# Substitutions in a minibinder against an Orf172 domain

The surface this binder covers combines an exposed aromatic patch, built around a pair of tryptophans and flanked by loops, with a neighbouring stretch rich in lysine and arginine. It belongs to a bacteriophage T5 Orf172 DNA-binding domain-containing protein from Nitrobacteraceae, and the sequence shown may be just one domain of it. Every structure and binding outcome here is a computed prediction, not a measurement.

Target: MARTGATRTDPEGFVYILTNPAWPSHCKIGKALDMKDRIKVYQTGSPYRDYRVICHAFFRDRKAAEAELHERLRGHRVGNTEWFFVHPHDAAAELRRISRRWRSNERTRKRRVVKAAAR

Starting binder: SEEAEAARERANAAALTLMAMMMVQGMTPRQAFAMLYGDDEDDEALLSGELTPEEQVLYEILEENLPEYVRQYKERLAQ

Computed backbone of the complex, before any changes:
């Protein structure tokens, strides 16, 4: 879900997997403050019309989450770009695994905060 | 300079090839740089064509190493 009023200094946001049929064994792993705005860029036609977001996930710290996924796939990285020589669905599977782990950690943290506040 | 060092670090042959292909497909150098190196939080940068100093150096490296792609890009600008 997009957050109205989010700024570049807010840590929250999304990590996404972008693909293009011209490079079927590659994908971009990027981050965005607002996924609705990002998807709209790829809907505006040329030069972005052939790019597709195939997967995205929300994170409390989008930069850290992106860095983690980049690190997991570092052996596939094209130079120092955000593009990776990896099948896009494999990158999406890794993104979903990271998303599950972050959500699990957030539930544990929330239980501790609620318990502390009940005092 | 700091910009020249950063551009040379980014001038990997595979990355330059992707950048050149994106430019031939219709992106400005600014847009291609953002697509490759992750300045995806600024939608204005994705629409703008103005080069940063680092991007200017990278464009020069691209022109030196992949002149046919740069010629095709310049041809598109003339349209």
């Amino acid at each position: 879900m997009a957050r109205t009023g989010a700024t570049r200094t807010d840590p929250e946001g999304f990590v996404y997997i972008l693909t293009n049929p011209a490079w079927p064994s590659h994908c971009k792993i990027g981050k965005a403050l607002d996924m609705k705005d990002r998807i709209k860029v790829y809907q505006t036609g040329s030069p972005y019309r052939d790019y597709r977001v195939i997967c995205h996930a929300f994170f409390r710290d989008r930069k850290a989450a992106e860095a983690e996924l980049h690190e997991r796939l570092r052996g596939h990285r094209v130079g120092n770009t955000e593009w990776f020589f990896v099948h896009p669905h494999d990158a999406a599977a890794e993104l979903r695994r990271i998303s599950r782990r972050w959500r699990s950690n957030e539930r544990t943290r929330k239980r501790r905060v609620v318990k502390a506040a009940a005092r | 300079s700091e910009e020249a060092e950063a551009a040379r670090e980014r001038a990997n042959a595979a990355a330059l090839t992707l950048m050149a292909m994106m430019m031939v497909q219709g992106m400005t150098p600014r847009q291609a740089f953002a697509m490759l190196y992750g300045d995806d939080e600024d939608d204005e940068a994705l629409l703008s064509g103005e080069l940063t100093p680092e991007e200017q150096v990278l464009y020069e490296i691209l022109e030196e190493n992949l002149p046919e792609y740069v010629r095709q890009y310049k041809e598109r600008l003339a349209q």

The 79-residue binder lays Leu18, Met21 and Met22 of its first helix against target Trp23. Met35 and Leu36 of its second helix rest on target Trp83, and the acidic loop that follows reaches target Arg8, Arg38 and Arg62. Every substitution is in the binder, and each variant is compared with the reference, the best design so far.

## Gly26 to Val, Asp40 to Glu and Glu41 to Tyr

Together, these substitutions leave predicted affinity about level. In a shifted pose, Val26 sits more firmly on target Pro47 than glycine did. Glu40 trades its predecessor's backbone hydrogen bond to target Arg38 for salt bridges with target Lys31 and Lys63, while Tyr41 gives up target Arg8 and Arg62. Gains and losses may cancel, and the starting design remains the reference.

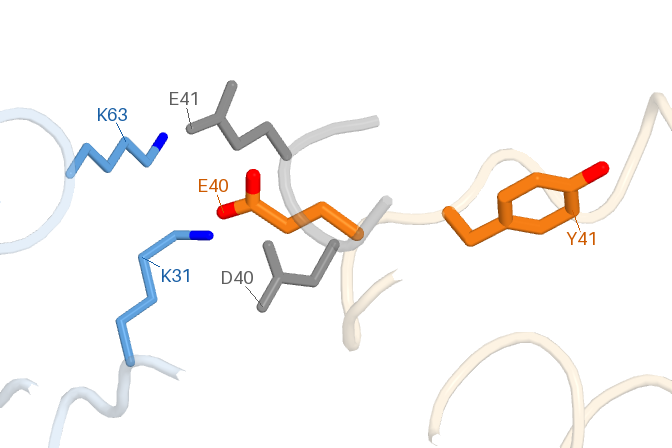
Asp40 to Glu and Glu41 to Tyr near target Lys31 and Lys63, with old side chains gray, new ones orange and target residues blue. These views use one predicted model apiece and draw its polar contacts as dashes; only those that persist from model to model count as bonds in the text.

## Ala34 to Tyr

Introduced into this binder, Ala34 to Tyr is predicted to be neutral. Alanine in the second helix only grazes target Lys28, and the much larger ring does no more. Tyrosine apparently fits without finding a partner, and it is not kept.

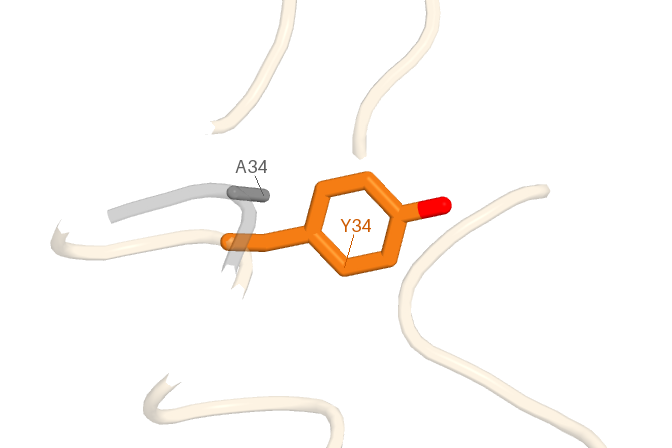
Ala34 to Tyr, with no target residue close enough to draw.

## Glu9 to Ser

Modelled affinity after Glu9 to Ser is essentially unchanged. Glutamate, early in the first helix, has no lasting contact, whereas the serine variant makes a backbone hydrogen bond with target Asn80. An exposed bond like this probably gains little over bonding to water, and the reference stands.

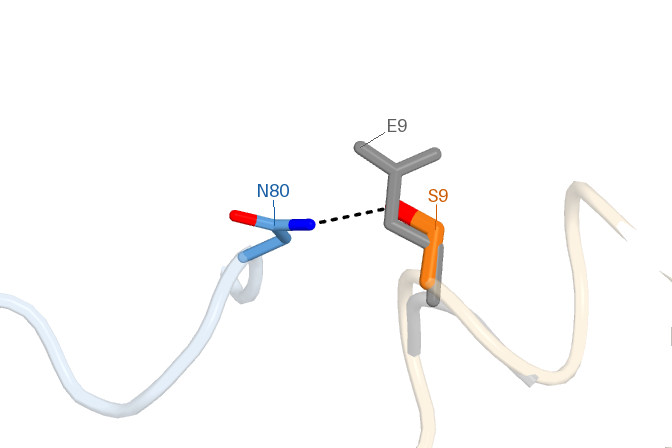
Ser replacing Glu9, beside target Asn80.

## Gly26 to Val

On its own, Gly26 to Val sends predicted affinity sharply down. The loop's light touch moves from target Pro47 to Gly45 and Ser46, and the binder shifts, taking Met21 off target Trp23 and Met22 off target Trp83. The triple variant tolerated this valine and the same losses, so these contacts alone do not explain the drop.

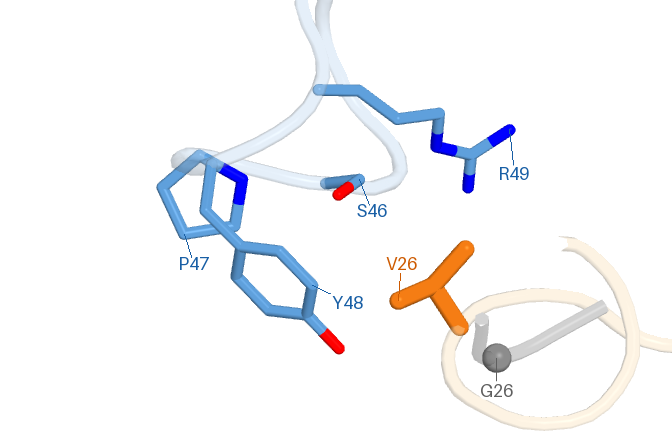
Gly26 to Val, with target Ser46, Pro47, Tyr48 and Arg49.

## Leu36 to Tyr

Leu36 to Tyr is a predicted setback for binding. Tyrosine keeps leucine's packing on target Thr81 and Trp83 and its main-chain hydrogen bond with target Glu82. The pose moves, however, and binder Met21 and Met22 both leave target Trp23. The larger ring may be accommodated at the first helix's expense.

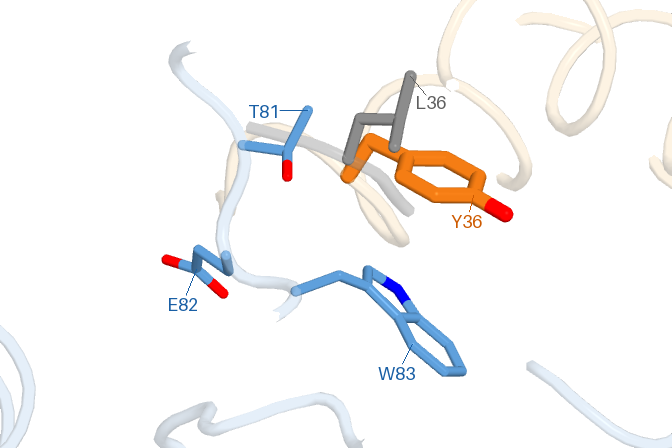
Leu36 to Tyr against target Thr81, Glu82 and Trp83.

## Gln31 to Thr

Expected affinity after Gln31 to Thr is greatly reduced. Glutamine only brushes target Pro47 and Tyr48, yet the variant has no reliably modelled complex. Threonine branches at its beta carbon and suits helices poorly, so the cost may lie in the binder's second helix itself.

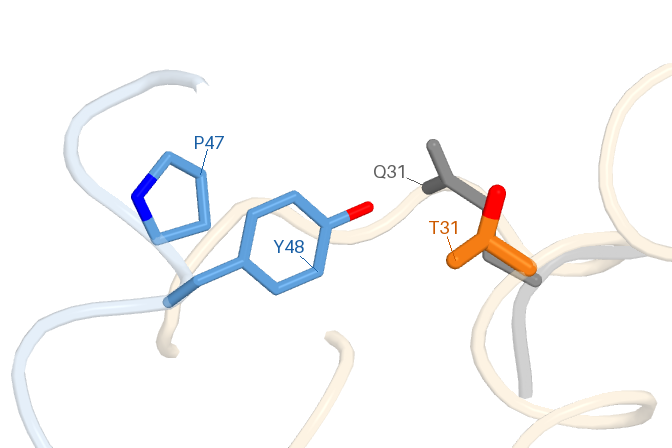
Gln31 to Thr near target Pro47 and Tyr48.

## Met27 to Phe

Predicted binding falls steeply with Met27 to Phe. From the loop between the first two helices, methionine lies against target Pro47, Tyr48 and Tyr51. With phenylalanine, the binder has no convincing placement. A rigid ring may be unable to follow a surface that a flexible chain can.

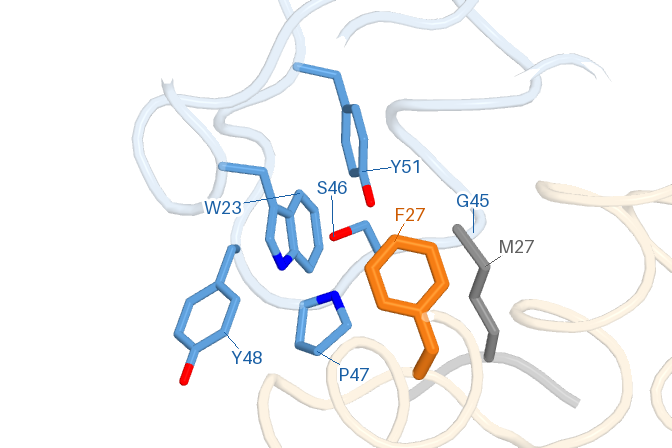
Met27 to Phe among target Trp23, Pro47, Tyr48 and Tyr51.

## Leu36 to Ile

In this binder, Leu36 to Ile is expected to weaken binding. Isoleucine retains target Thr81 and the main-chain bond to target Glu82 but loses target Trp83, despite matching leucine in size. A new salt bridge from binder Asp39 to target Arg38 does not compensate. With tyrosine also worse, this site seems to prefer leucine's particular shape.

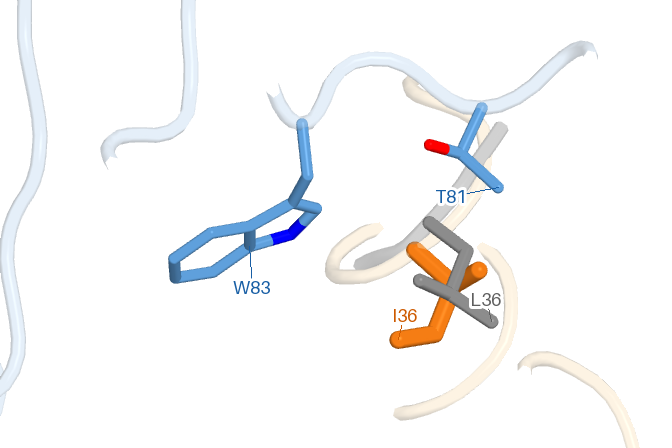
Leu36 to Ile beside target Thr81 and Trp83.

## Ala34 to Arg

Predicted affinity after Ala34 to Arg is improved. Arginine loses alanine's slight touch on target Lys28 and has no stable target partner, so the benefit is presumably indirect. Elsewhere, binder Met21 gains target His26, binder Gln25 gains target Ala22, and binder Asp40 pairs with target Lys28. Binder Met27 leaves target Pro47 and Tyr48, and binder Leu18 leaves target Val78. This variant becomes the reference, and Arg34 is carried forward.

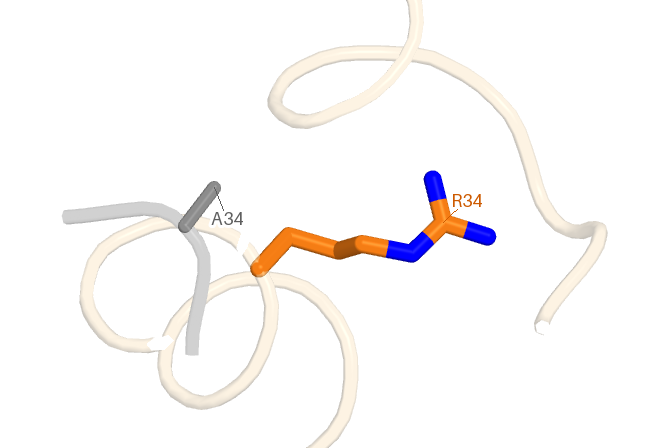
Ala34 to Arg, with the old binder laid onto the new pose and no target residue near enough to draw.

## Gln25 to Ser

Gln25 to Ser brings a large drop in predicted affinity. At the end of the first helix, glutamine rests on target Ala22 and Trp23, while the serine variant finds no dependable pose. Serine is small, polar and a weak helix former, which may make it a poor neighbour for the tryptophan.

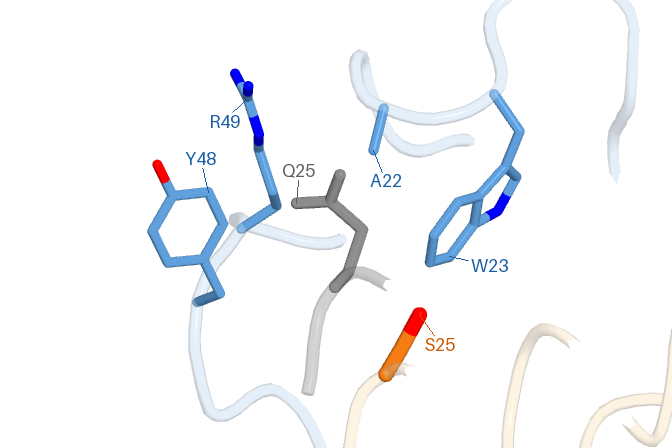
Gln25 to Ser, laid onto the reference pose, with target Ala22, Trp23, Tyr48 and Arg49.

## Gln31 to Glu

Introduced into the reference, Gln31 to Glu makes little difference to modelled binding. Neither residue holds a target contact. Binder Leu47 picks up target Gly45, while binder Asp40 loses its hold on target Lys31 and Arg38. Unlike threonine, glutamate preserves glutamine's shape and helical preference, which may be why it is tolerated. The reference is unchanged.

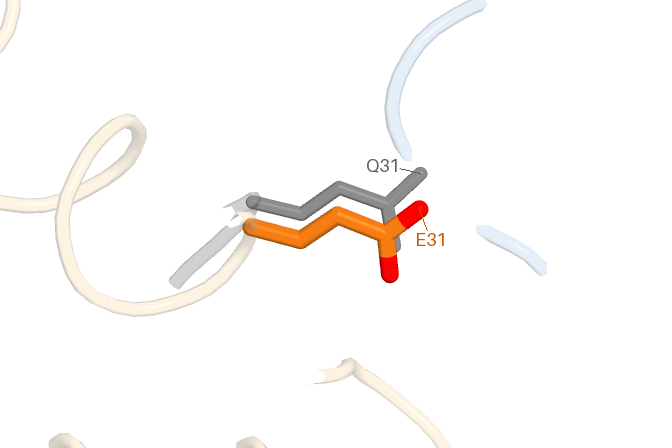
Gln31 to Glu, with no target residue within drawing distance.

## Leu18 to Tyr, Met27 to Arg and Asp42 to Glu

Computed affinity after these substitutions is far lower, and no trustworthy pose emerges. In the reference, Leu18 nestles among target Trp23, His26 and Trp83, whereas Met27 only skims target Gly45 and Tyr51, and Asp42 skims target Arg8. Crowding by Tyr18 is a plausible cause, but the three effects cannot be separated.

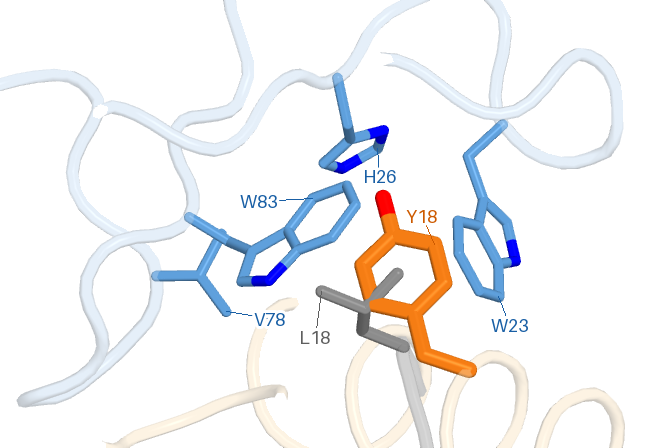
Leu18 to Tyr among target Trp23, His26, Val78 and Trp83.

## Met22 to Ile

With Met22 to Ile, predicted affinity drops sharply. Methionine spans target Trp23 and Trp83, and with isoleucine the model cannot settle on a complex. Both residues are hydrophobic, so the likely difference is shape: a long, flexible chain with a polarizable sulfur can fit against these rings better than a short, branched one.

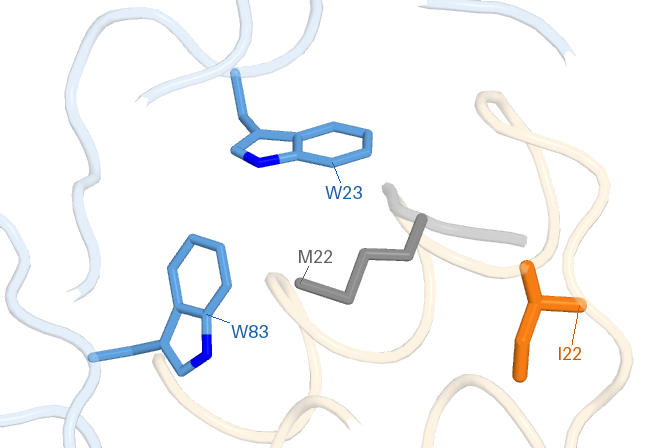
Met22 to Ile, laid onto the reference pose, with target Trp23 and Trp83.

## Asp43 to Glu, Glu60 to Ala and Leu66 to Gln

This combination is a major setback for predicted binding. Asp43 forms a salt bridge with target Arg38 and leans on target Val41, but the longer glutamate only grazes target Asp37 and Arg38. Positions 60 and 66, in the binder's third helix, stay clear of the target. Either the lost salt bridge or a disturbed fold could be responsible.

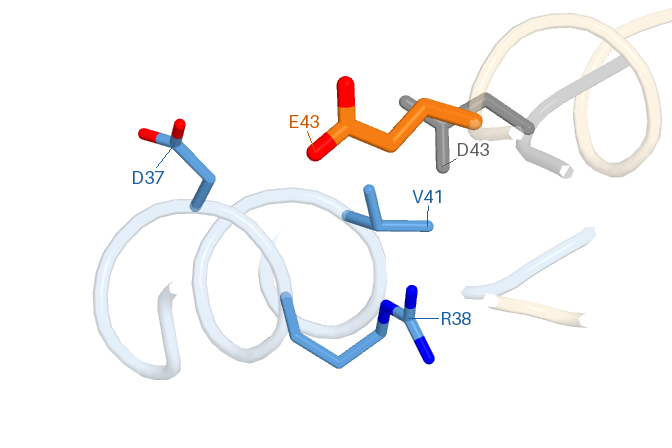
Asp43 to Glu near target Asp37, Arg38 and Val41.

## Tyr37 to Phe, Leu46 to Arg and Tyr73 to Met

Expected affinity after these changes is much reduced. Phe37 keeps target Thr81 and adds target Asn80, but Arg46 abandons leucine's packing on target Val41, and Met73 loses a faint contact with target Ala22. The binder's first helix also sheds contacts with target Trp23 and His26. Arginine seems ill suited to a hydrophobic spot near target Arg38, though its effect is not isolated.

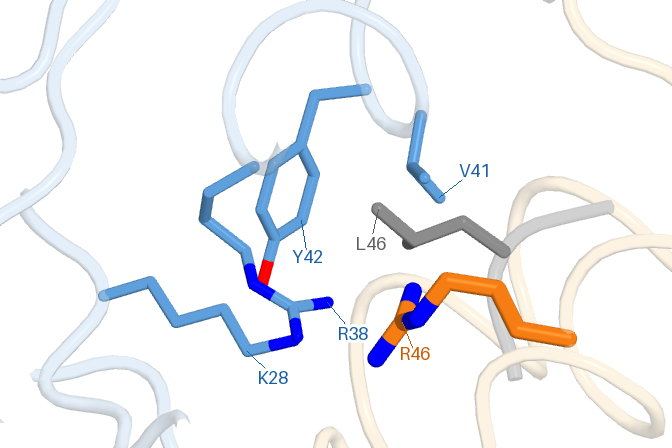
Leu46 to Arg, with the old binder laid onto the new pose, near target Lys28, Arg38, Val41 and Tyr42.

## Met22 to Tyr

Met22 to Tyr lowers predicted affinity substantially. Tyrosine still touches target Trp23 and Trp83, but binder Leu18 loses target Trp23 and His26, and binder Met21 also leaves that histidine. The bulky ring may displace its neighbours. As with isoleucine, methionine's slender, adaptable shape appears hard to replace.

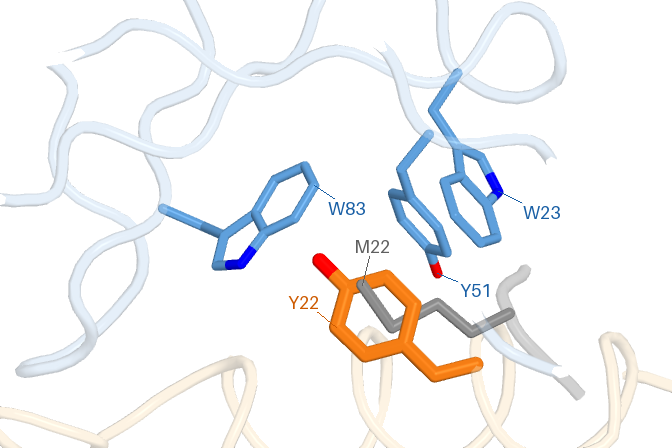
Met22 to Tyr with target Trp23, Tyr51 and Trp83.

## Met35 to Asp

Placed in this binder, Met35 to Asp is predicted to weaken binding. Methionine packs against target Tyr42, Tyr51 and Trp83. Aspartate keeps the backbone hydrogen bond to target Trp83 and adds hydrogen bonds with target Lys28 and Tyr51, but packs only on Tyr51. The polar gains probably cannot repay lost packing and the cost of burying a charge.

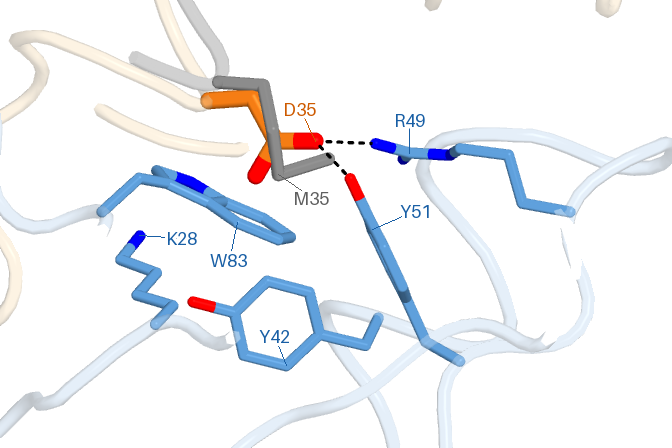
Met35 to Asp among target Lys28, Tyr42, Tyr51 and Trp83.

## Ala14 to Gln, Gln25 to Ala and Gln31 to Glu

Predicted affinity after these substitutions is improved. Where alanine only approached target Val78 and Gly79, Gln14 packs on both and hydrogen bonds to the Gly79 backbone. Ala25 gives up target Ala22 but keeps target Trp23, perhaps because alanine, unlike serine, is nonpolar and favors a helix. Glu31 still has no target partner. Elsewhere, binder Leu18 exchanges target Trp23 for Val78, and binder Asp40 and Glu41 form salt bridges with target Lys31.

Glu31 alone was neutral and Gln14 is an appealing explanation, but the gain belongs to the set. All three are carried forward.

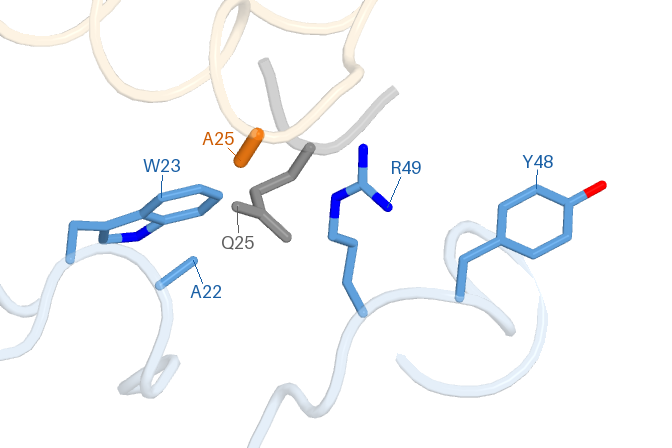
Gln25 to Ala near target Ala22, Trp23, Tyr48 and Arg49.

## The resulting design

The best design combines Gln14, Ala25, Glu31 and Arg34. Its interface is modelled with confidence, and it is predicted to bind far better than the starting binder.

Final binder: SEEAEAARERANAQALTLMAMMMVAGMTPREAFRMLYGDDEDDEALLSGELTPEEQVLYEILEENLPEYVRQYKERLAQ

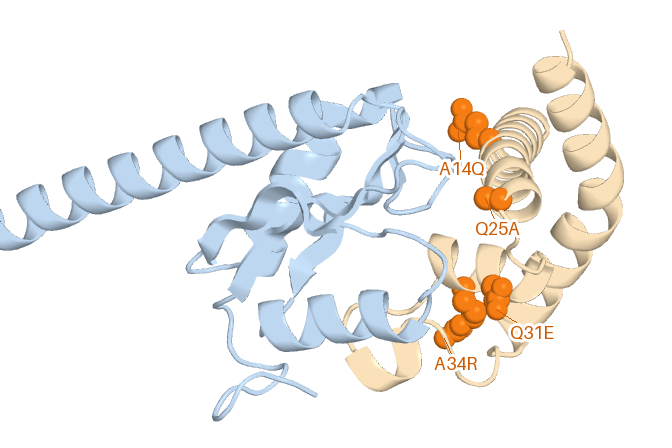
The final complex, with the target pale blue, the binder pale orange and side chains that differ from the start as orange spheres.

## What this target wants from a binder

The predictions favor closely fitted aliphatic side chains over target Trp23, His26, Tyr51 and Trp83. Binder Leu18, Met21, Met22, Met35 and Leu36 carry this patch. Shape matters here: isoleucine and tyrosine both fare worse at 22 and 36, as does aspartate at 35.

At the edges, the favored design places Gln14 on target Val78 and Gly79, Ala25 on target Trp23, and Leu46 and Leu47 on target Val41 and Tyr42. Its acidic Asp40, Glu41 and Asp43 meet target Lys31, Arg62 and Arg38, although nearby target Asp37, Glu66 and Glu82 may limit the value of more negative charge.

Binder positions with little direct contact matter too. The models favor arginine at 34 and accept glutamine or glutamate at 31. As single substitutions, they argue against serine at 25, valine at 26, phenylalanine at 27 and threonine at 31.